Nanobody variants against the UPF0102 protein EV199_0784

Target, the UPF0102 protein EV199_0784 from Bacteroidota: MAQHNETGKIGEDQAARWFRQQGYTVLHRNWCFRKYEIDLIATKNNTLHFIEVKTRTSHSFGYPEEAVSRKKMENMMKCAEHYQQLDPQWKRIQYDILSITLHRNGNTDYYLIEDIYC

Starting nanobody (VHH), numbered sequentially along the chain: EVQLVESGGGLVQAGGSLRLFCAASGFTVSDYNMAWLRQAPGKRREWVALIFLNGFTLYAKSVKDRFTISRDNAKNTVSLQMNSLKPEDTAIYFCAKLSPSHIARIDSWGQGTQVTVSS

This is the structural model for those sequences.
Amino acid sequence: MAQHNETGKIGEDQAARWFRQQGYTVLHRNWCFRKYEIDLIATKNNTLHFIEVKTRTSHSFGYPEEAVSRKKMENMMKCAEHYQQLDPQWKRIQYDILSITLHRNGNTDYYLIEDIYC
Amino acid sequence: EVQLVESGGGLVQAGGSLRLFCAASGFTVSDYNMAWLRQAPGKRREWVALIFLNGFTLYAKSVKDRFTISRDNAKNTVSLQMNSLKPEDTAIYFCAKLSPSHIARIDSWGQGTQVTVSS
């Protein structure tokens, strides 16, 4: 792996904190099954959320195809199906995308897309 | 200067279809991610459909396979084809221009168009 994105690691940590501040319980970070990965798994109101985290800096413009792809979403959903087989108590599930912008001044902005499917 | 104007809403019976249009001015729709959101009475605004620059689309679970988002670059419009409408689809529908650098950040949206689905 030529690049382990330090921005992405910072963003995933900030995402977990942000969801906790919104009243979620974070169950797992970077949960993996085979080649598939889910960035965050969290719960709120008896709903299990599988969350893709996308992090950018303020000078970095990620085009939509680079930030969200059909393959990435499909792989997360396959990974989530396996998670649900291991823990079948969850009757309500959601797929969300959290977009995070890290600004030079230290401020962070959060943008949530809830309950979307490819 | 950026404006988004939604149209095509109205009253329709359950099982029917509507097509919503979003006319954009002040920018080119093919340069941005675009979305439709909706807000039903007493509920928070929710995402309905997104279309990305590369043509990839995402849909809310409740509308997947019934709604289709598309762009018409010649007319500088975004549309939402809504089939098999249900009473729970009743809402004000908003067209949104998304940030080029933040896939979920809304830069602008319109005033909305009412869709009412009767049983």

All structures and outcomes here come from computational prediction, not measurement, and real binding may differ.

1. What happens when H102N puts a small amide in place of a histidine in the binder's CDR3? Result: The substitution is expected to help greatly. H102 hydrogen-bonds to target T101 and rests against T101 and Y111. N102 keeps that bond and the Y111 contact, and adds hydrogen bonds to both the backbone and the side chain of target S99. An amide can donate and accept hydrogen bonds at once, which probably suits this strand and its small hydroxyl side chains. This variant becomes the parent sequence.

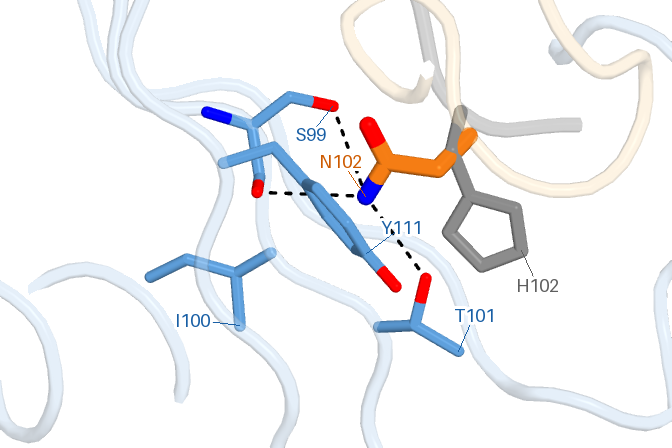
H102N beside target S99, T101 and Y111, with the old side chain gray, the new one orange and target residues blue. Throughout, dashed lines are the polar contacts of just the one model drawn; a bond that most other predictions lack is treated as absent in the text.

2. What follows from pairing S101I with N102D in CDR3? Result: The pair is expected to hurt severely, and the parent sequence stays. Binder S101 only grazes target R56 and T101, while N102 bonds to target S99 and T101. The variant cannot be placed reliably on the target. Aspartate has asparagine's shape but lacks its side-chain donor, a plausible cause, although the isoleucine may contribute too.

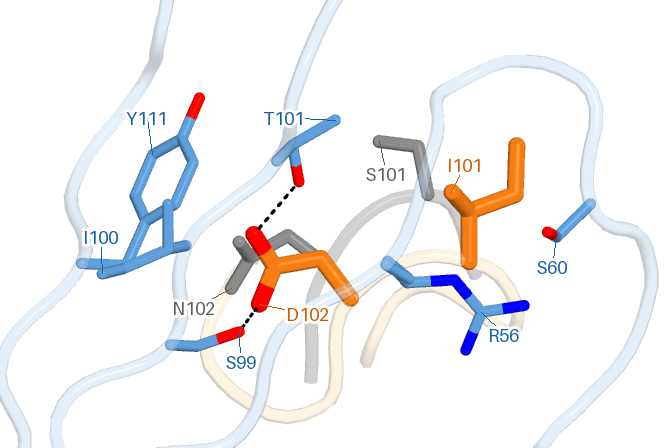
S101I and N102D near target R56, S99, T101 and Y111.

3. How does the design respond to an aromatic ring in CDR2, through L53Y? Result: The substitution is expected to make little difference. Leucine and tyrosine both lie against target Y63, so the larger ring appears to do the same job. Binder S101 gains a backbone hydrogen bond to target R56, with no evident overall benefit. The parent sequence keeps L53.

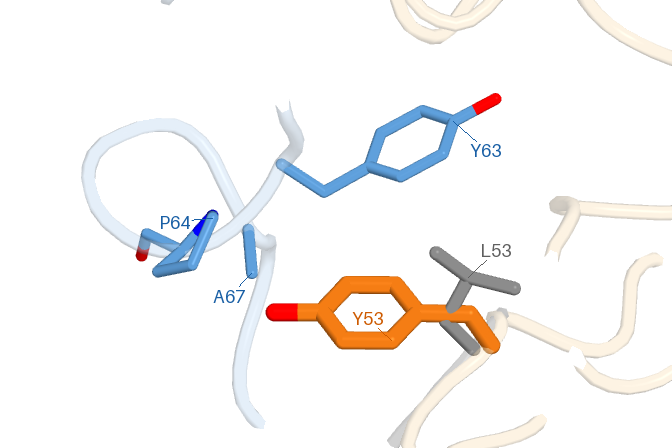
L53Y with target Y63, P64 and A67.

4. What if F56R and Y59F in CDR2 join R105H in CDR3? Result: Together they are expected to hurt a great deal, and none is kept. In the parent sequence, F56 nestles among target V68, S69, R70, M73 and C118, Y59 pairs its backbone with that of target Y117, and R105 leans on target Y111. No dependable complex emerges for the variant. A positive charge beside target R70 and its nonpolar neighbors looks unfavorable, but the substitutions cannot be judged separately.

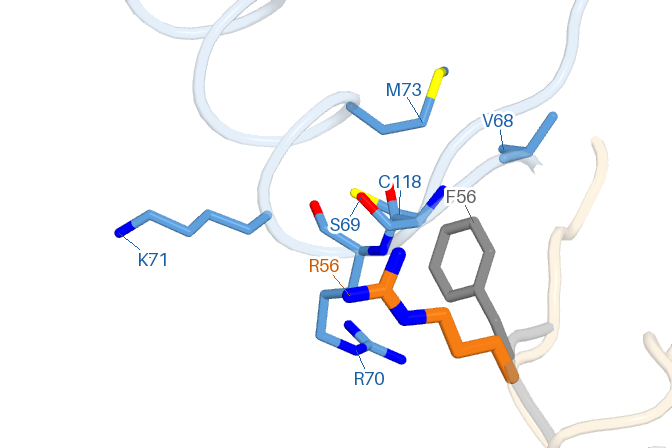
F56R, laid onto the parent's pose, among target V68, R70, M73 and C118.

5. Where do Y59V in CDR2 and P100M and A104T in CDR3 lead? Result: This variant is expected to hurt badly and is set aside. Its position on the target is uncertain, leaving only the old contacts as evidence. Binder Y59 and P100 make backbone hydrogen bonds to target Y117 and R56, respectively, and P100 also touches target Y63. Binder A104 fits against target Y111 and I113, where a branched threonine might be crowded.

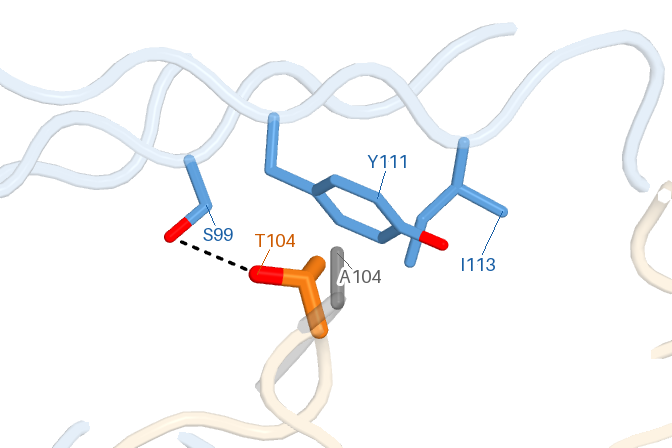
A104T next to target S99, Y111 and I113.

6. How do the neighboring CDR3 substitutions N102I and I103Y fare? Result: They are expected to hurt sharply, so the parent sequence stands. Isoleucine cannot make the side-chain hydrogen bonds that N102 offers target S99 and T101. Tyrosine adds bulk where binder I103 meets target K54 and S99. Either could explain why the prediction finds no convincing fit.

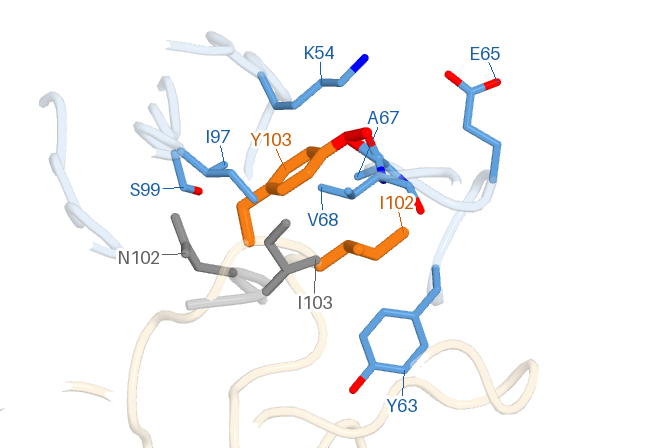
N102I and I103Y with target K54, E65, I97 and S99.

7. What does an added hydroxyl do in CDR2, with F56Y? Result: Even alone, it is expected to hurt greatly, and F56 stays. The phenylalanine ring contacts target V68, S69, R70, M73 and C118, whereas the tyrosine variant has no reliable placement. The likely reading is that this partly nonpolar patch lacks either room or a hydrogen-bond partner for a hydroxyl at the ring's tip.

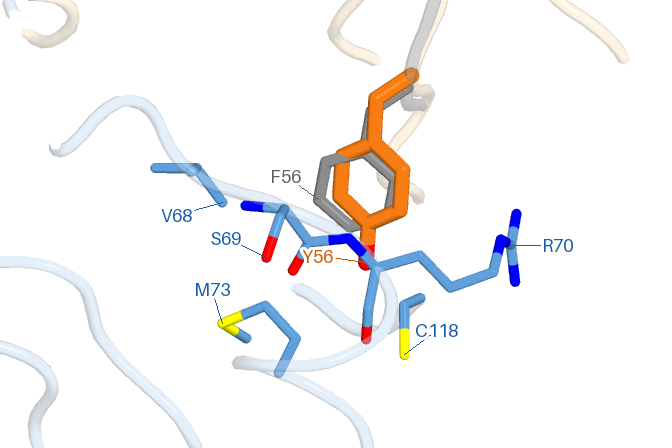
F56Y, overlaid on the parent's pose, beside target V68, S69, R70, M73 and C118.

8. What about turning asparagines into tyrosines, with N54Y in CDR2 and N102Y in CDR3? Result: The combination is expected to hurt heavily and is dropped. Binder N54 merely brushes target V68, while N102 is closely engaged with target S99 and T101. The variant settles into no clear arrangement. A long ring could hardly reproduce the short amide's bonds at 102, though N54Y is not ruled out.

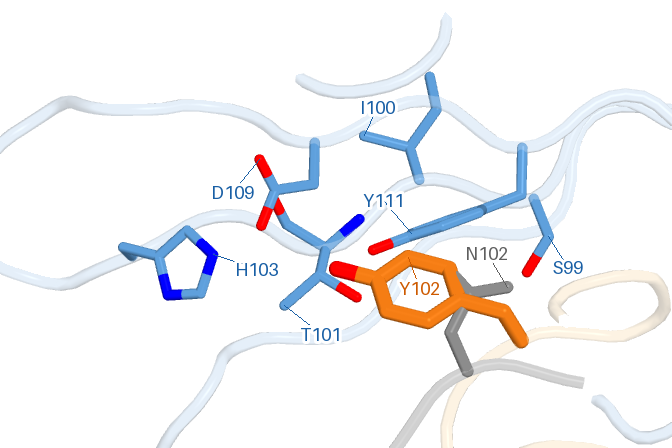
N102Y, superimposed on the parent's pose, near target S99, T101, D109 and Y111.

9. What comes of P100G with N102R in CDR3? Result: These are expected to hurt severely, leaving the parent sequence unchanged. Binder P100 lies against target Y63 and bonds through its backbone to target R56, and N102 holds target S99 and T101. The new contacts cannot be read with confidence. Glycine may loosen the loop, and arginine may be too long for the space the amide occupies.

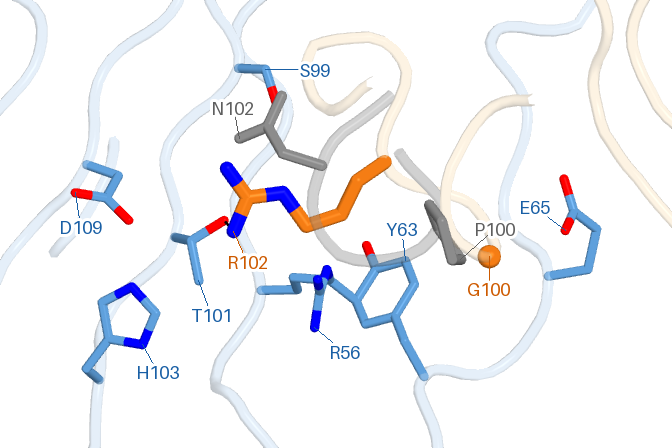
P100G and N102R with target R56, Y63, S99 and T101.

10. How does the binder take Y32Q and N33W in CDR1, plus T57W in CDR2? Result: The set is expected to hurt a great deal and is not carried forward. Binder Y32 and N33 have no consistent contact with the target, and T57 only skims target R70, Y117 and C118. The variant yields no trustworthy complex, which these contacts do not explain. The bulky tryptophans may disturb the binder's own loops.

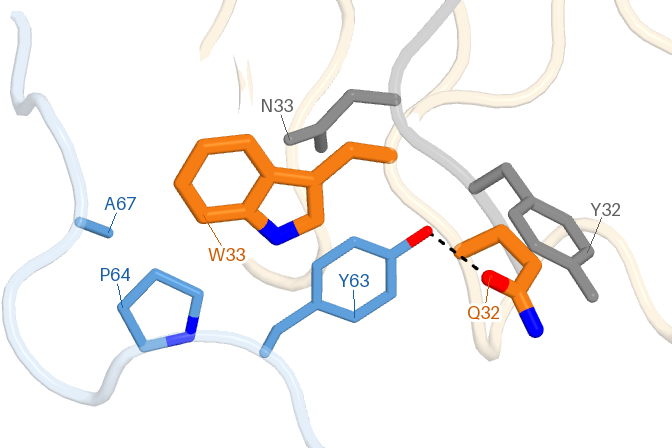
Y32Q and N33W near target Y63, P64 and A67.

11. What happens with larger nonpolar side chains in CDR3, through P100I and S101F? Result: The pair is expected to help, and both enter the parent sequence. I100 preserves the backbone hydrogen bond to target R56 and rests on target P64, where proline rested on Y63. F101, like serine, only grazes target R56 and T101. A nonpolar fit against P64 may be the benefit, but neither substitution is tested alone.

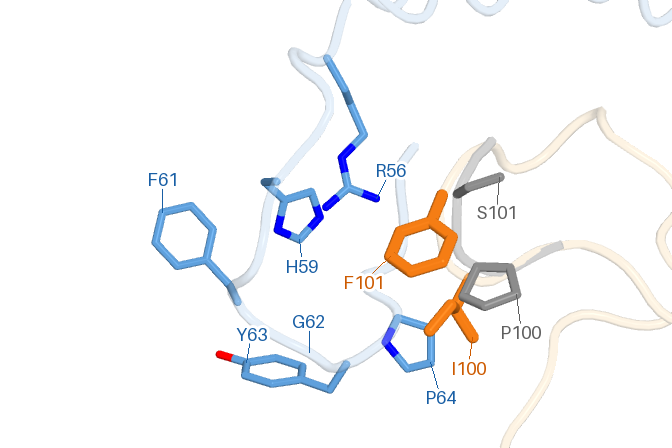
P100I and S101F beside target R56, F61, Y63 and P64.

12. What is the effect of N54D and T57P in CDR2 with N102I in CDR3? Result: This variant is expected to hurt, and the parent sequence holds. Binder position 54 has no lasting target contact either way, and 57 stays peripheral. I102 touches target T101 and Y111 and makes a backbone hydrogen bond to target E65, but the bonds to S99 and T101 are gone. That loss probably outweighs the gains, which include binder F101 meeting target Y63.

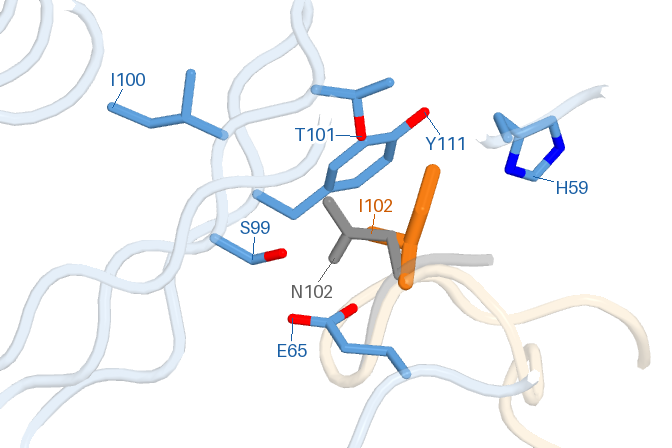
N102I with target E65, S99, T101 and Y111.

13. What if each CDR changes, with D31I, F56D and N102S? Result: The three are expected to hurt badly, and none is adopted. Binder D31 has no regular target partner, and the variant has no credible placement. Aspartate at 56 would bring a charge to where the ring covers target V68 and M73. Serine at 102 is polar, but may be too short to span target S99 and T101 as asparagine does.

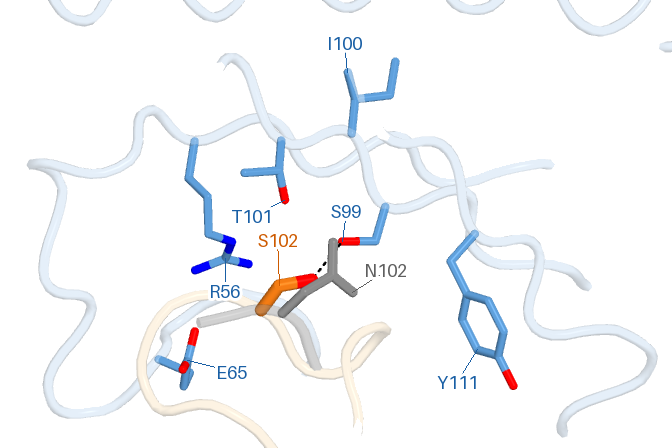
N102S near target S99, T101 and Y111.

14. How do Y59I in CDR2 and N102L in CDR3 work out? Result: They are expected to hurt greatly, so both are discarded. The prediction leaves the complex unresolved. Leucine is close to asparagine in size, but its side chain cannot hydrogen-bond to target S99 or T101. Binder Y59 bonds to target Y117 through the backbone, so any harm from isoleucine there may be indirect.

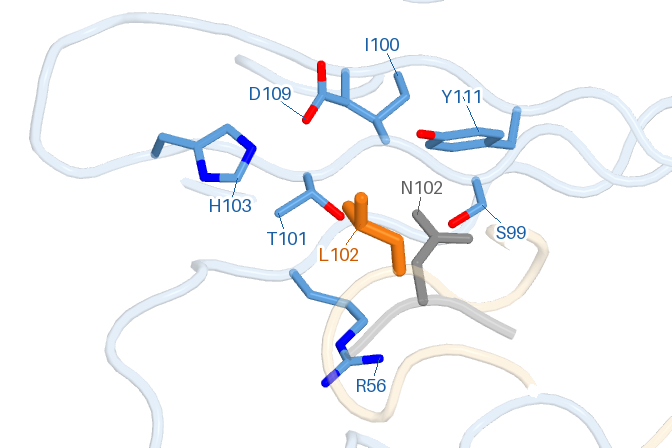
N102L beside target R56, S99, T101 and Y111.

15. What do L53F and Y59R in CDR2 do alongside I103T in CDR3? Result: The group is expected to hurt sharply, and the parent sequence remains. In that sequence, L53 has no steady partner, Y59 makes its backbone bond to target Y117, and I103 lightly touches target E65, V68, S99 and I113. The variant cannot be positioned with confidence, and the old contacts point to no single cause.

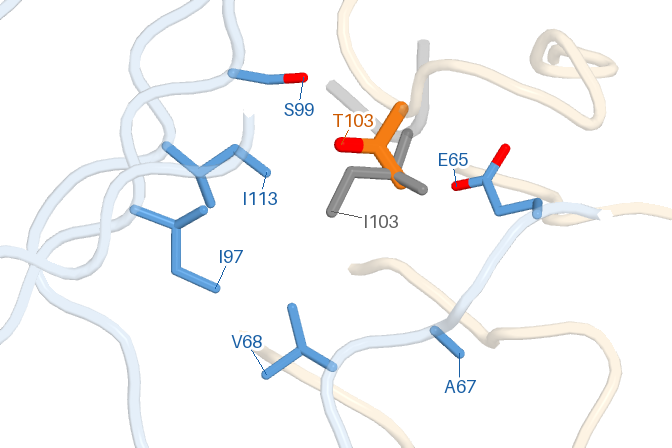
I103T among target E65, V68, S99 and I113.

16. Where does F56L in CDR2 take the design, together with F101E and R105K in CDR3? Result: The variant is expected to help and becomes the parent sequence. L56 keeps contact with target V68 and R70 while giving up S69, M73 and C118. E101 lies against target F61, whereas F101 only brushed the target, and K105 retains arginine's contact with target Y111. Binder L58 also gains target Y117. A smaller nonpolar side chain thus seems sufficient at 56, although the credit belongs to the set.

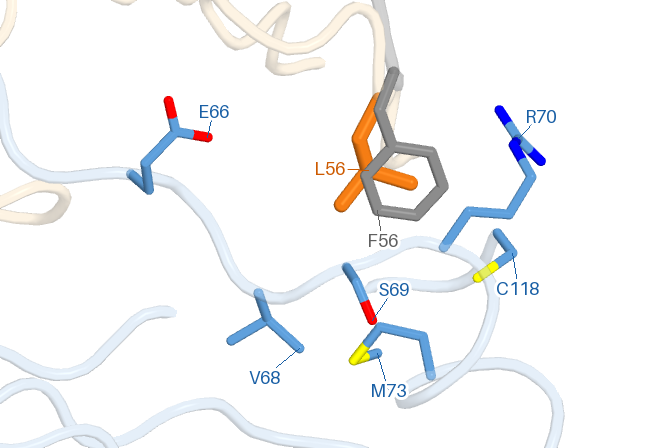
F56L with target V68, S69, R70, M73 and C118.

17. What follows when a stretch of CDR3 is rewritten by I100G, E101S and N102H? Result: This is expected to hurt severely, and the parent sequence is retained. The substitutions remove the side chains that meet target P64 and F61, along with the amide that bonds to target S99. No reliable complex is predicted. Since the starting binder has both S101 and H102 and does take up a pose, added flexibility from glycine is one suspect.

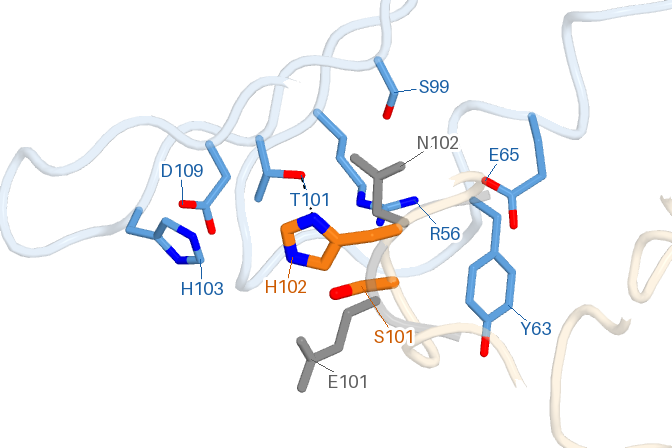
E101S and N102H near target R56, Y63, S99 and T101.

18. How do F52M and L53F in CDR2 combine with I100Y in CDR3? Result: They are expected to hurt and are not kept. Binder residue 52 shifts from target A67 to V68, and 53 from target P64 to A67. Y100 keeps the backbone bond to target R56 but meets G62 instead of P64. Binder I103 also loses its backbone hydrogen bond and contact with target E65. The cost plausibly comes from leaving P64 and E65.

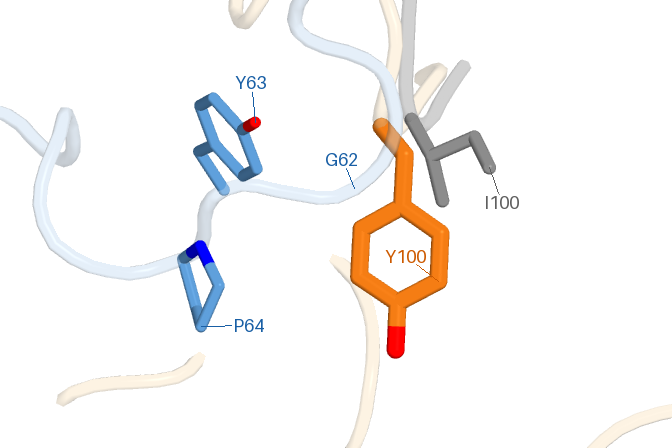
I100Y beside target G62, Y63 and P64.

19. What happens when side chains are shortened by L56S in CDR2 and E101D in CDR3? Result: The pair is expected to hurt, so the parent sequence stays. S56 only skims target V68 and R70, which leucine covers, while D101 still meets target F61. Binder R44 gains a salt bridge with target E114 and binder L50 reaches target I116, without making up the difference. Lost packing at 56 is the likelier cause, though it is not isolated.

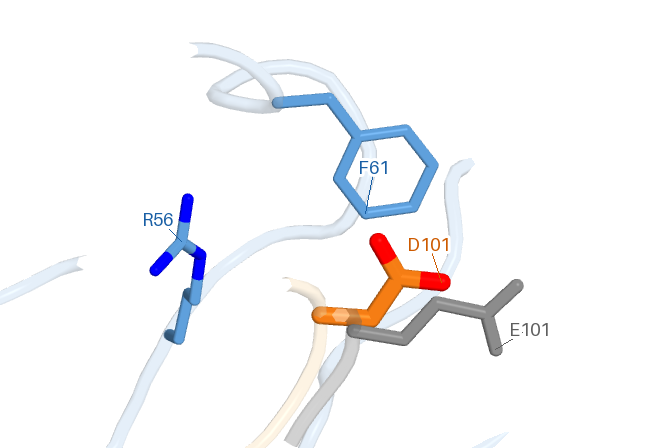
E101D with target R56 and F61.

The best design is variant 16, which differs from the start by F56L, P100I, S101E, H102N and R105K. Together these are expected to help greatly, and the predicted interface is moderately confident.

Its sequence: EVQLVESGGGLVQAGGSLRLFCAASGFTVSDYNMAWLRQAPGKRREWVALIFLNGLTLYAKSVKDRFTISRDNAKNTVSLQMNSLKPEDTAIYFCAKLSIENIAKIDSWGQGTQVTVSS

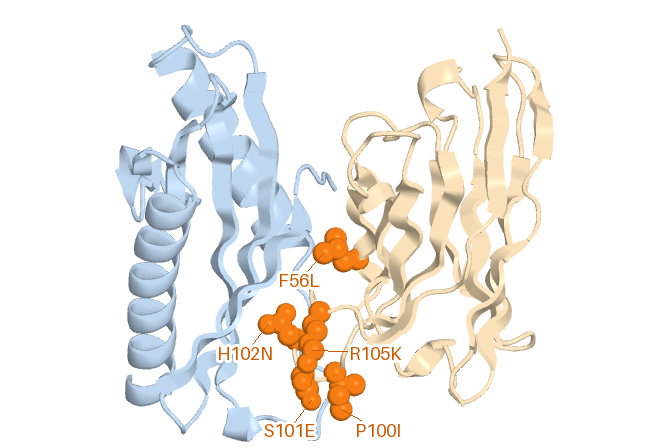
The whole final complex, with the target pale blue, the binder pale orange and side chains that differ from the start as orange spheres.

What, then, does this target want from a binder? Most clearly, the predictions favor asparagine at binder position 102, hydrogen-bonded to target S99 and T101. It is the only gain traced to a single substitution, and every variant that replaces it fares worse, though always with other changes present. At binder 56 they favor a nonpolar side chain, leucine or phenylalanine, against target V68 and R70.

In the rest of CDR3, the favored design sets I100 against target P64 with a backbone bond to R56, E101 against target F61, and I103 against target K54 and E65. The small A104 and the long K105 cover target Y111. Elsewhere, binder W47 and L50 meet target I113, binder F52, L53 and N54 line target P64 and A67, and binder L58, Y59, K61 and K64 hold the target's tail, I116 to C118. The side-chain needs at these positions are less certain, since most are changed only in groups or not at all.

The predictions disfavor tyrosine at binder 56. With the caution owed to combined substitutions, they also disfavor serine or a charge there, glycine or tyrosine at 100, tryptophan at 33 and 57, and replacing Y59 or I103.